Mutating a nanobody against a Helicobacter Bro-N domain-containing protein

The target is a Bro-N domain-containing protein from Helicobacter.

Target sequence: MQLQVFNHKDLGQVRVIGDNENPLFCLRDICEVLEIGNVSDVKNAINREFEGGVDLIYPIQDSLGRTQQATFITEPQLYFVLMRSDKPKAKPFRQWVVNEVLPSC

Starting nanobody, numbered sequentially along the chain: QVQLQESGGGLVQAGGSLRLSCAASGSTASLIVFGWYRQAPGKQREFVAISVRHQTLVAGSVKGRFTISRDNAKNTVYLQMNSLEPEDTAVYYCNVMTVWDKYWGQGTQVTVSA

Co-folded model of the target and the binder:
């Protein structure tokens, strides 16, 4: 899978692997954009609602070049999070994902 | 602006099936997600299923019994509900998300009798 990094001046960074048909989004990056402090709460919400839950873990490099293990979520799981969110950045984030991120994968 | 019309609810005996439909009209070019939620009396609304392009996500409590599908030409989403139980009794709401807004339908009652 090819890692792609998308940067937005106001929203920050989102790391994506896979392709347009089957994109996977770094969960920590999504939580950073939405200003959700507890990544585990979001992961638990997904796991609580769905059998199988969230278990896609891939090595990526952080901004300092260190290798980190990161949880990735699918597009349906991303929109599950966004549909439930009243965070101010949820709307501009989904606009960015649909109009710029996904077309570039 | 999107308008939603649910249909297909009703009374059914336990073990039976129903198929719900939700047709979206208006400014539908920017639809991303169709979803179904439900709310039993005195309870909080709960997630049932969503359809995102060619992928779906279904709540664990109904997995294997409920299936979501969509017809993009008609801007319509369906919820096939099989092996219904009295605990499935609720108002079922269609929900859509566009790049701009989220919209809710008026709901359709599903009642499952023992």
């Amino acid at each position: 899978m090819q890692l792609q990094v998308f940067n937005h001046k106001d929203l920050g960074q989102v790391r994506v692997i896979g392709d347009n048909e089957n994109p996977l989004f770094c969960l920590r990056d999504i939580c950073e954009v939405l200003e959700i402090g507890n990544v585990s709460d979001v992961k638990n919400a997904i796991n609580r609602e769905f059998e199988g839950g969230v278990d896609l873990i891939y090595p990526i490099q952080d901004s300092l070049g260190r290798t980190q293990q990161a949880t990735f979520i699918t597009e349906p799981q991303l929109y599950f999070v966004l549909m439930r969110s009243d965070k101010p950045k949820a709307k501009p984030f989904r606009q960015w994902v649909v109009n710029e991120v996904l077309p570039s994968c | 602006q999107v308008q939603l019309q649910e249909s297909g609810g009703g009374l059914v005996q336990a073990g039976g099936s129903l198929r719900l439909s939700c047709a979206a009209s208006g400014s539908t070019a920017s639809l991303i997600v169709f979803g179904w939620y439900r709310q039993a009396p005195g309870k909080q609304r709960e997630f049932v299923a969503i359809s995102v392009r060619h992928q779906t996500l279904v709540a664990g409590s109904v997995k294997g019994r409920f299936t979501i599908s969509r017809d993009n030409a008609k801007n319509t989403v369906y919820l096939q509900m099989n092996s219904l139980e009295p605990e499935d009794t609720a108002v079922y709401y269609c929900n859509v998300m566009t790049v701009w807004d989220k919209y809710w339908g008026q709901g359709t009652q599903v009642t499952v009798s023992a």

All structures and outcomes here are computed, and none has been confirmed by experiment.

What does R53Y/T98Y do to the starting nanobody? Prediction: the design ranks far worse, and the start remains the reference. In the binder's CDR2, Arg53 forms a salt bridge with target Glu75 and hydrogen bonds to the side chain and backbone of target Asn20. Binder Thr98, in CDR3, uses its backbone to bond to target Arg94. With both tyrosines, the nanobody has no reliable placement on the target. Losing the positive charge may contribute, but the mutations cannot be judged separately.

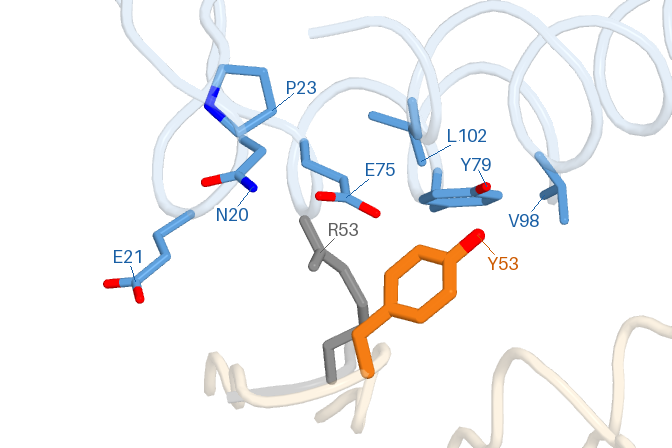
R53Y near target Asn20 and Glu75, with the old side chain in gray, the new one in orange and target residues in blue. These views use one predicted model apiece and draw its polar contacts as dashes; the discussion ignores those that don't recur across predictions.

How does I32L, in CDR1, compare? Prediction: the ranking hardly moves, so the reference stays. Binder Ile32 rests against target Tyr79 and Val98. Leucine, equally large but branched differently, keeps only Val98, while the backbone of binder Val99 gains a hydrogen bond to target Arg94. Either aliphatic shape seems acceptable here.

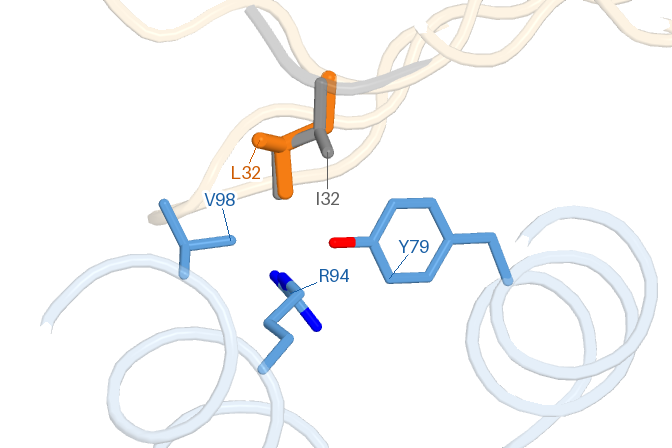
I32L with target Tyr79, Arg94 and Val98.

What happens with V99L, in CDR3? Prediction: the modelled interaction gets stronger, and this design becomes the reference. Binder Val99 touches target Val98 and makes a backbone hydrogen bond to target Gln95. Leucine keeps these and also lies against Gln95. Its longer reach probably covers more of this target helix, outweighing a lost backbone bond between binder Trp100 and target Arg94.

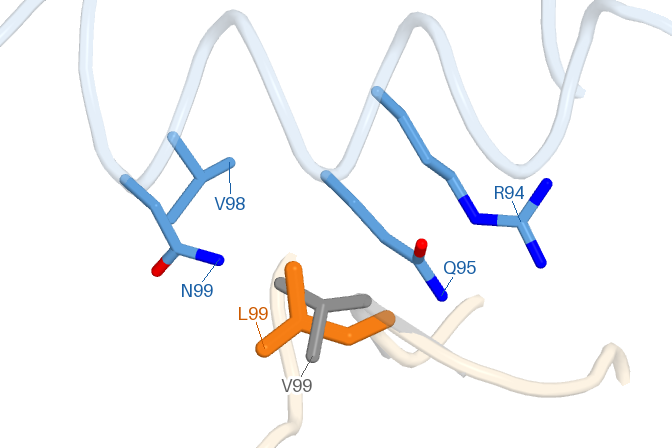
V99L with target Gln95 and Val98.

What is the effect of I32Y? Prediction: it is expected to weaken binding and is not kept. In the current reference, binder Ile32 contacts target Tyr79, Arg94 and Val98, and tyrosine gives up Arg94. Binder Ile50 also shifts from target Pro76 and Phe80 toward Tyr79. The bulky ring may nudge the nanobody out of its fit.

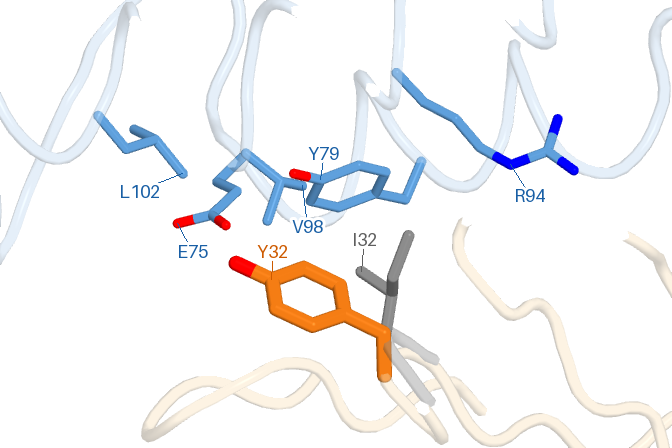
I32Y with target Tyr79, Arg94 and Val98.

How does M97V, in CDR3, fare? Prediction: it ranks worse than the reference and is dropped. Binder Met97 reaches target Tyr79, Leu82, Met83 and Arg94, whereas valine meets only Met83 and Arg94. Binder Asn95 and Lys102 stop packing against target Met83 too, although binder Tyr37 starts to. A short, branched side chain probably cannot fill this largely hydrophobic site as flexible methionine does.

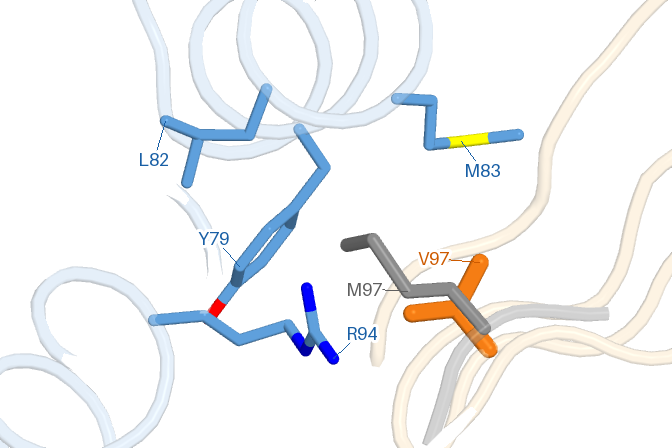
M97V with target Tyr79, Leu82, Met83 and Arg94.

What comes of V52I/A59V, both in CDR2? Prediction: the pair is expected to destabilize the complex severely, so the reference stands. Binder Val52 sits against target Glu75, Pro76 and Tyr79, and isoleucine loses Glu75. Binder position 59 only grazes the target with either side chain. Binder Phe47 and Ile50 lose target Phe50 and Phe80, respectively, though binder Lys63 gains a salt bridge to target Glu51. The added bulk may unseat this face, but which mutation is responsible is unclear.

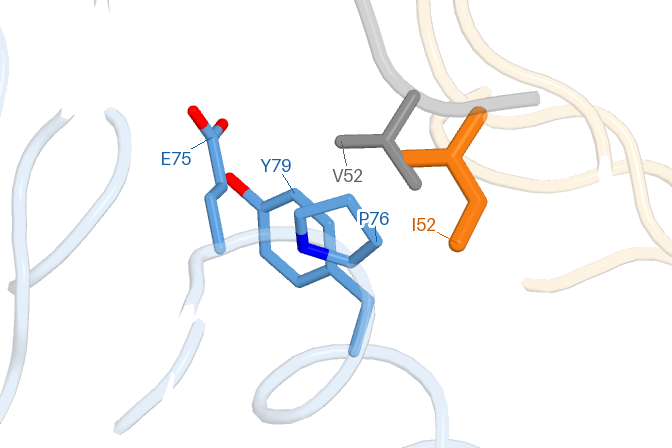
V52I with target Glu75, Pro76 and Tyr79.

What does R53I change? Prediction: the modelled interaction gets weaker, and the mutation is discarded. Isoleucine can replace neither arginine's salt bridge to target Glu75 nor its hydrogen bonds to target Asn20, and makes no lasting contact. Neighboring binder His54 also loses its hydrogen bond to the backbone of target Glu21. A hydrocarbon side chain seems poorly matched to this polar patch.

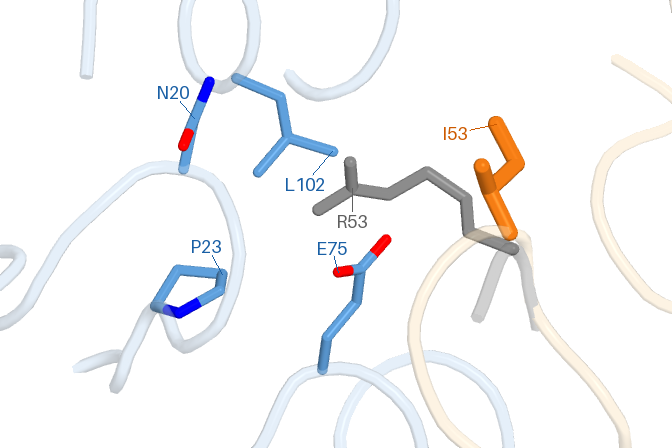
R53I with target Asn20 and Glu75.

And R53T, at the same position? Prediction: this design also ranks worse, so arginine stays. Threonine has a hydroxyl, yet it holds on to neither target Asn20 nor Glu75. Polarity alone appears insufficient when the side chain is short and uncharged.

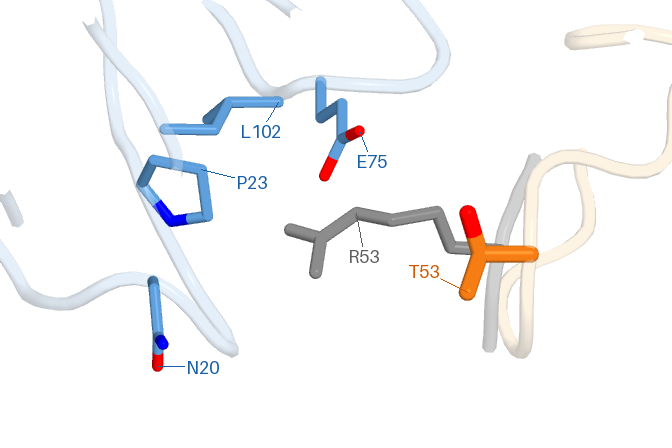
R53T with target Asn20 and Glu75.

Where does L57P, in CDR2, land? Prediction: it is expected to stabilize the complex, and it joins V99L in the reference. Binder Leu57 contacts target Phe50, Pro76 and Gln77, and proline keeps Phe50 and Pro76. Binder Val58 now forms a backbone-to-backbone hydrogen bond with target Glu51, and the backbone of binder Phe47 bonds to target Glu49. Binder Ile50 trades target Pro76 and Phe80 for Phe50. Proline restricts the backbone, which may hold this stretch in a shape that suits the target's Glu49 to Glu51 segment.

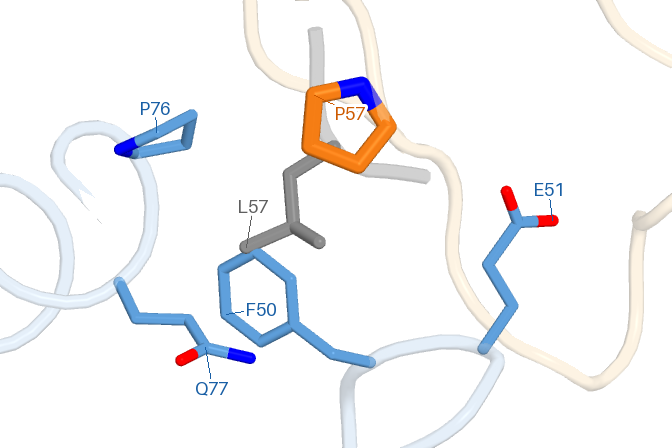
L57P with target Phe50, Glu51, Pro76 and Gln77.

How does I32L/W100D perform? Prediction: it ranks about level with the reference and is not adopted. Binder Leu32 again keeps target Val98 and lets go of Tyr79. In CDR3, binder Trp100 lies against target Gln95 and makes backbone hydrogen bonds to target Lys91 and Arg94. Aspartate retains the Arg94 bond, loses the Lys91 bond and hydrogen bonds to Gln95. The backbone of binder Leu99 also picks up target Arg94.

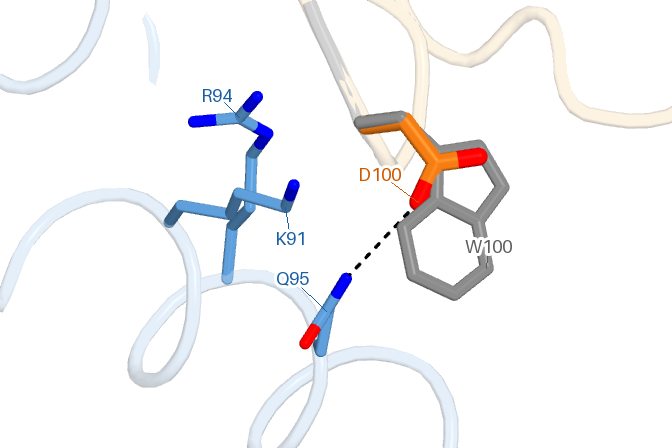
W100D, from the paired design, with target Lys91, Arg94 and Gln95.

What about W100D by itself? Prediction: modelled binding is essentially unchanged, and tryptophan stays. The contacts around binder Asp100 match those in the paired design, so I32L was evidently not masking a gain or loss. Target Gln95 seems about as well served by a hydrogen bond as by an aromatic ring lying against it.

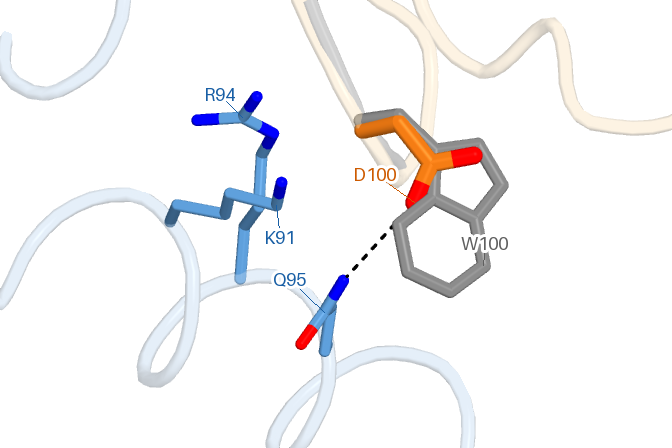
W100D alone, with target Lys91, Arg94 and Gln95.

What follows from L99A? Prediction: the mutation is expected to weaken binding, so leucine remains. Binder Ala99 still touches target Gln95 but no longer reaches target Val98, and its backbone bond moves from Gln95 to Arg94. Binder Val33 and Met97 also lose target Met83 and Leu82, respectively. With leucine ahead of both valine and alanine, hydrophobic reach looks useful here.

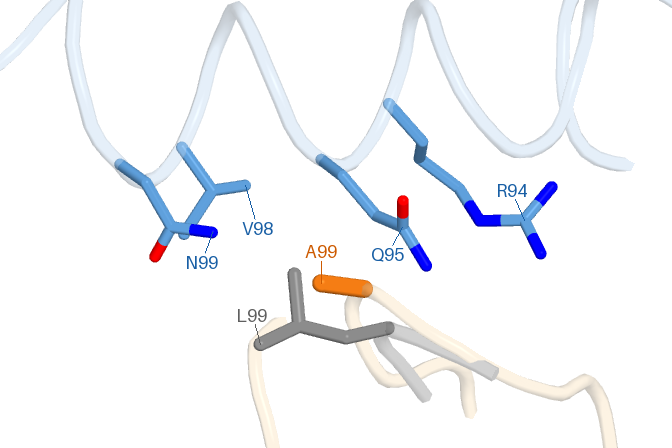
L99A with target Arg94, Gln95 and Val98.

What does F34W do in CDR1? Prediction: the design ranks about the same, leaving the reference in place. Neither phenylalanine nor tryptophan at binder position 34 makes steady contact with the target, so the larger ring presumably has nothing to add to the interface.

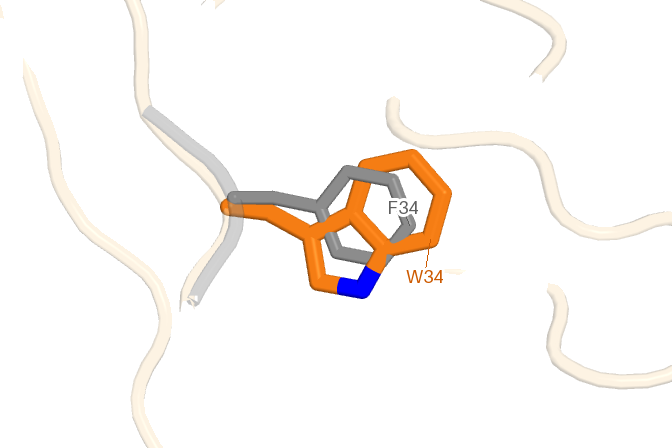
F34W, with no target residue close enough to be drawn.

How does M97A turn out? Prediction: it ranks far worse and is set aside. Alanine removes most of the side chain that spanned target Tyr79, Leu82, Met83 and Arg94, and the complex no longer has a dependable predicted arrangement. Together with the valine result, this suggests that binder Met97 is a central anchor.

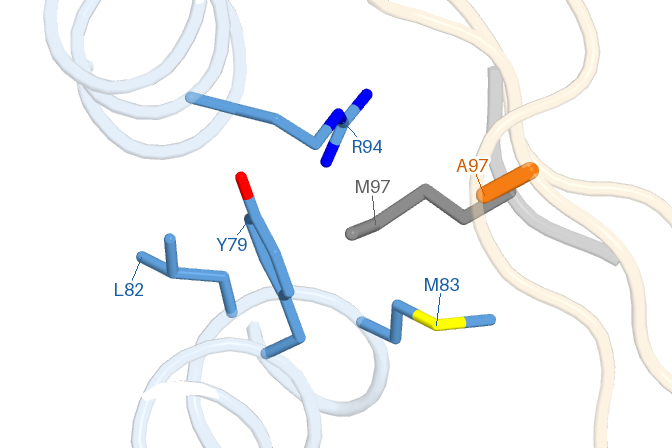
M97A with target Tyr79, Leu82, Met83 and Arg94.

What is the result of R53H? Prediction: the modelled interaction weakens, and the reference keeps arginine. Binder His53 manages a hydrogen bond to target Glu75, but the salt bridge and the bonds to target Asn20 are gone. Shorter and mostly neutral, histidine appears to be only a partial substitute.

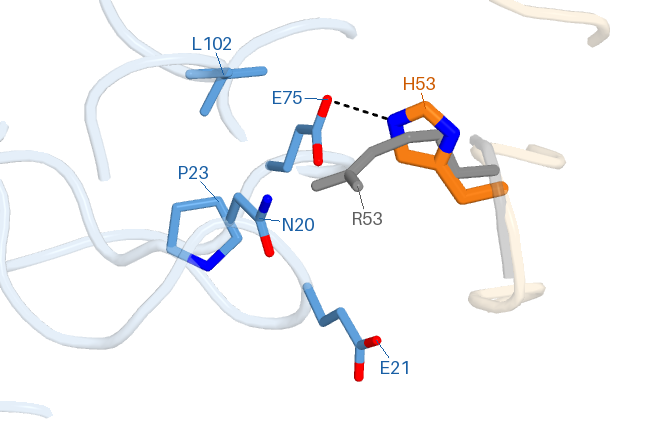
R53H with target Asn20 and Glu75.

How does R53K/M97Y compare? Prediction: the pair ranks worse and is not carried forward. Binder Lys53 preserves the salt bridge to target Glu75 and the bond to the backbone of Asn20, but not the bond to its side chain. Binder Tyr97 keeps target Leu82, Met83 and Arg94 and adds a hydrogen bond to Arg94, while losing Tyr79. Binder Lys102 also loses its bond to the backbone of target Ser85. Each replacement reproduces only part of the original contacts, and either or both could explain the decline.

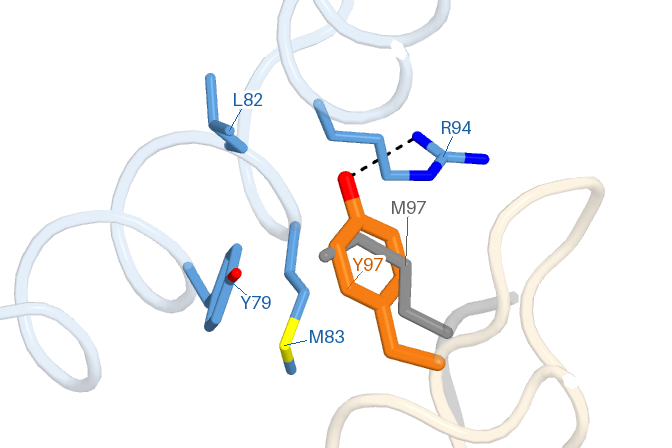
M97Y with target Tyr79, Leu82, Met83 and Arg94.

What happens with V33A/T98D? Prediction: the pair is expected to strengthen binding and becomes the reference. In CDR1, binder Ala33 touches target Tyr79 and Met83 just as valine did, and binder Asp98 keeps threonine's backbone bond to target Arg94. Binder Ile50 gains contact with target Tyr79. Alanine might allow a closer approach, or aspartate might complement the positive charge near Arg94, but the contacts do not settle this, and neither mutation was tried alone.

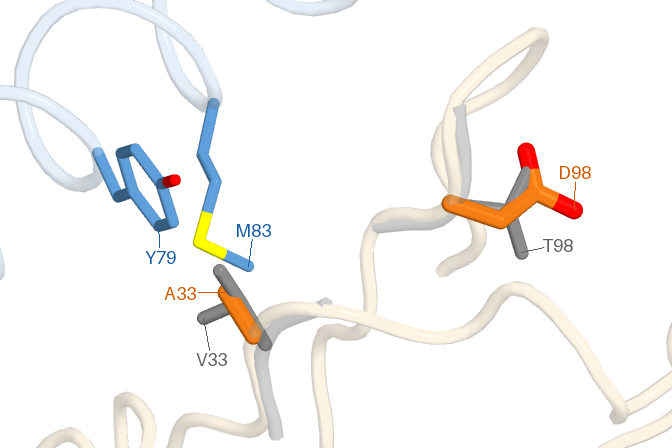
V33A/T98D with target Tyr79 and Met83.

The best design overall carries V33A/L57P/T98D/V99L. It ranks far better than the start, and its interface is predicted with confidence.

Final sequence: QVQLQESGGGLVQAGGSLRLSCAASGSTASLIAFGWYRQAPGKQREFVAISVRHQTPVAGSVKGRFTISRDNAKNTVYLQMNSLEPEDTAVYYCNVMDLWDKYWGQGTQVTVSA

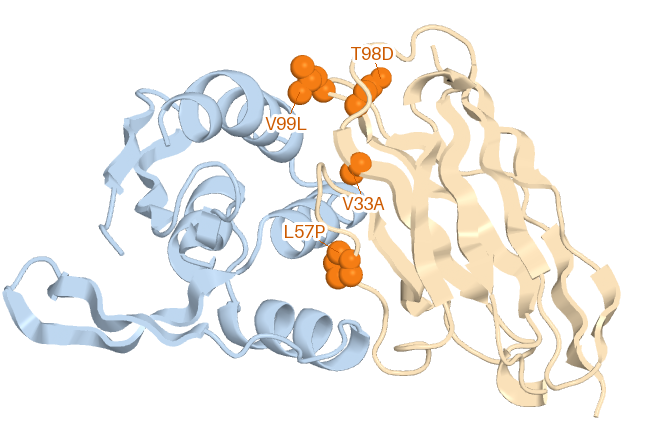
The final complex, with the target in pale blue, the binder in pale orange and side chains that differ from the start as orange spheres.

For this target, the predictions favor a hydrophobic anchor with a charged contact at its edge. Binder position 97 does best with long, flexible methionine, reaching target Tyr79, Leu82, Met83 and Arg94. Binder position 53 does best with arginine, which engages both target Glu75 and Asn20. Around these, the predictions favor leucine at binder position 99 against target Gln95 and Val98, and proline at binder position 57 beside target Phe50 and Pro76, with neighboring backbone bonded to target Glu49 and Glu51. Binder Ala33 and Asp98 are supported only as a pair.

There is room for variation in the binder: position 32 accepts isoleucine or leucine, position 100 tryptophan or aspartate, and position 34 phenylalanine or tryptophan. The predictions argue against shortening binder residues 97 or 99, placing an uncharged side chain at 53, putting tyrosine at 32, or enlarging 52 and 59 together.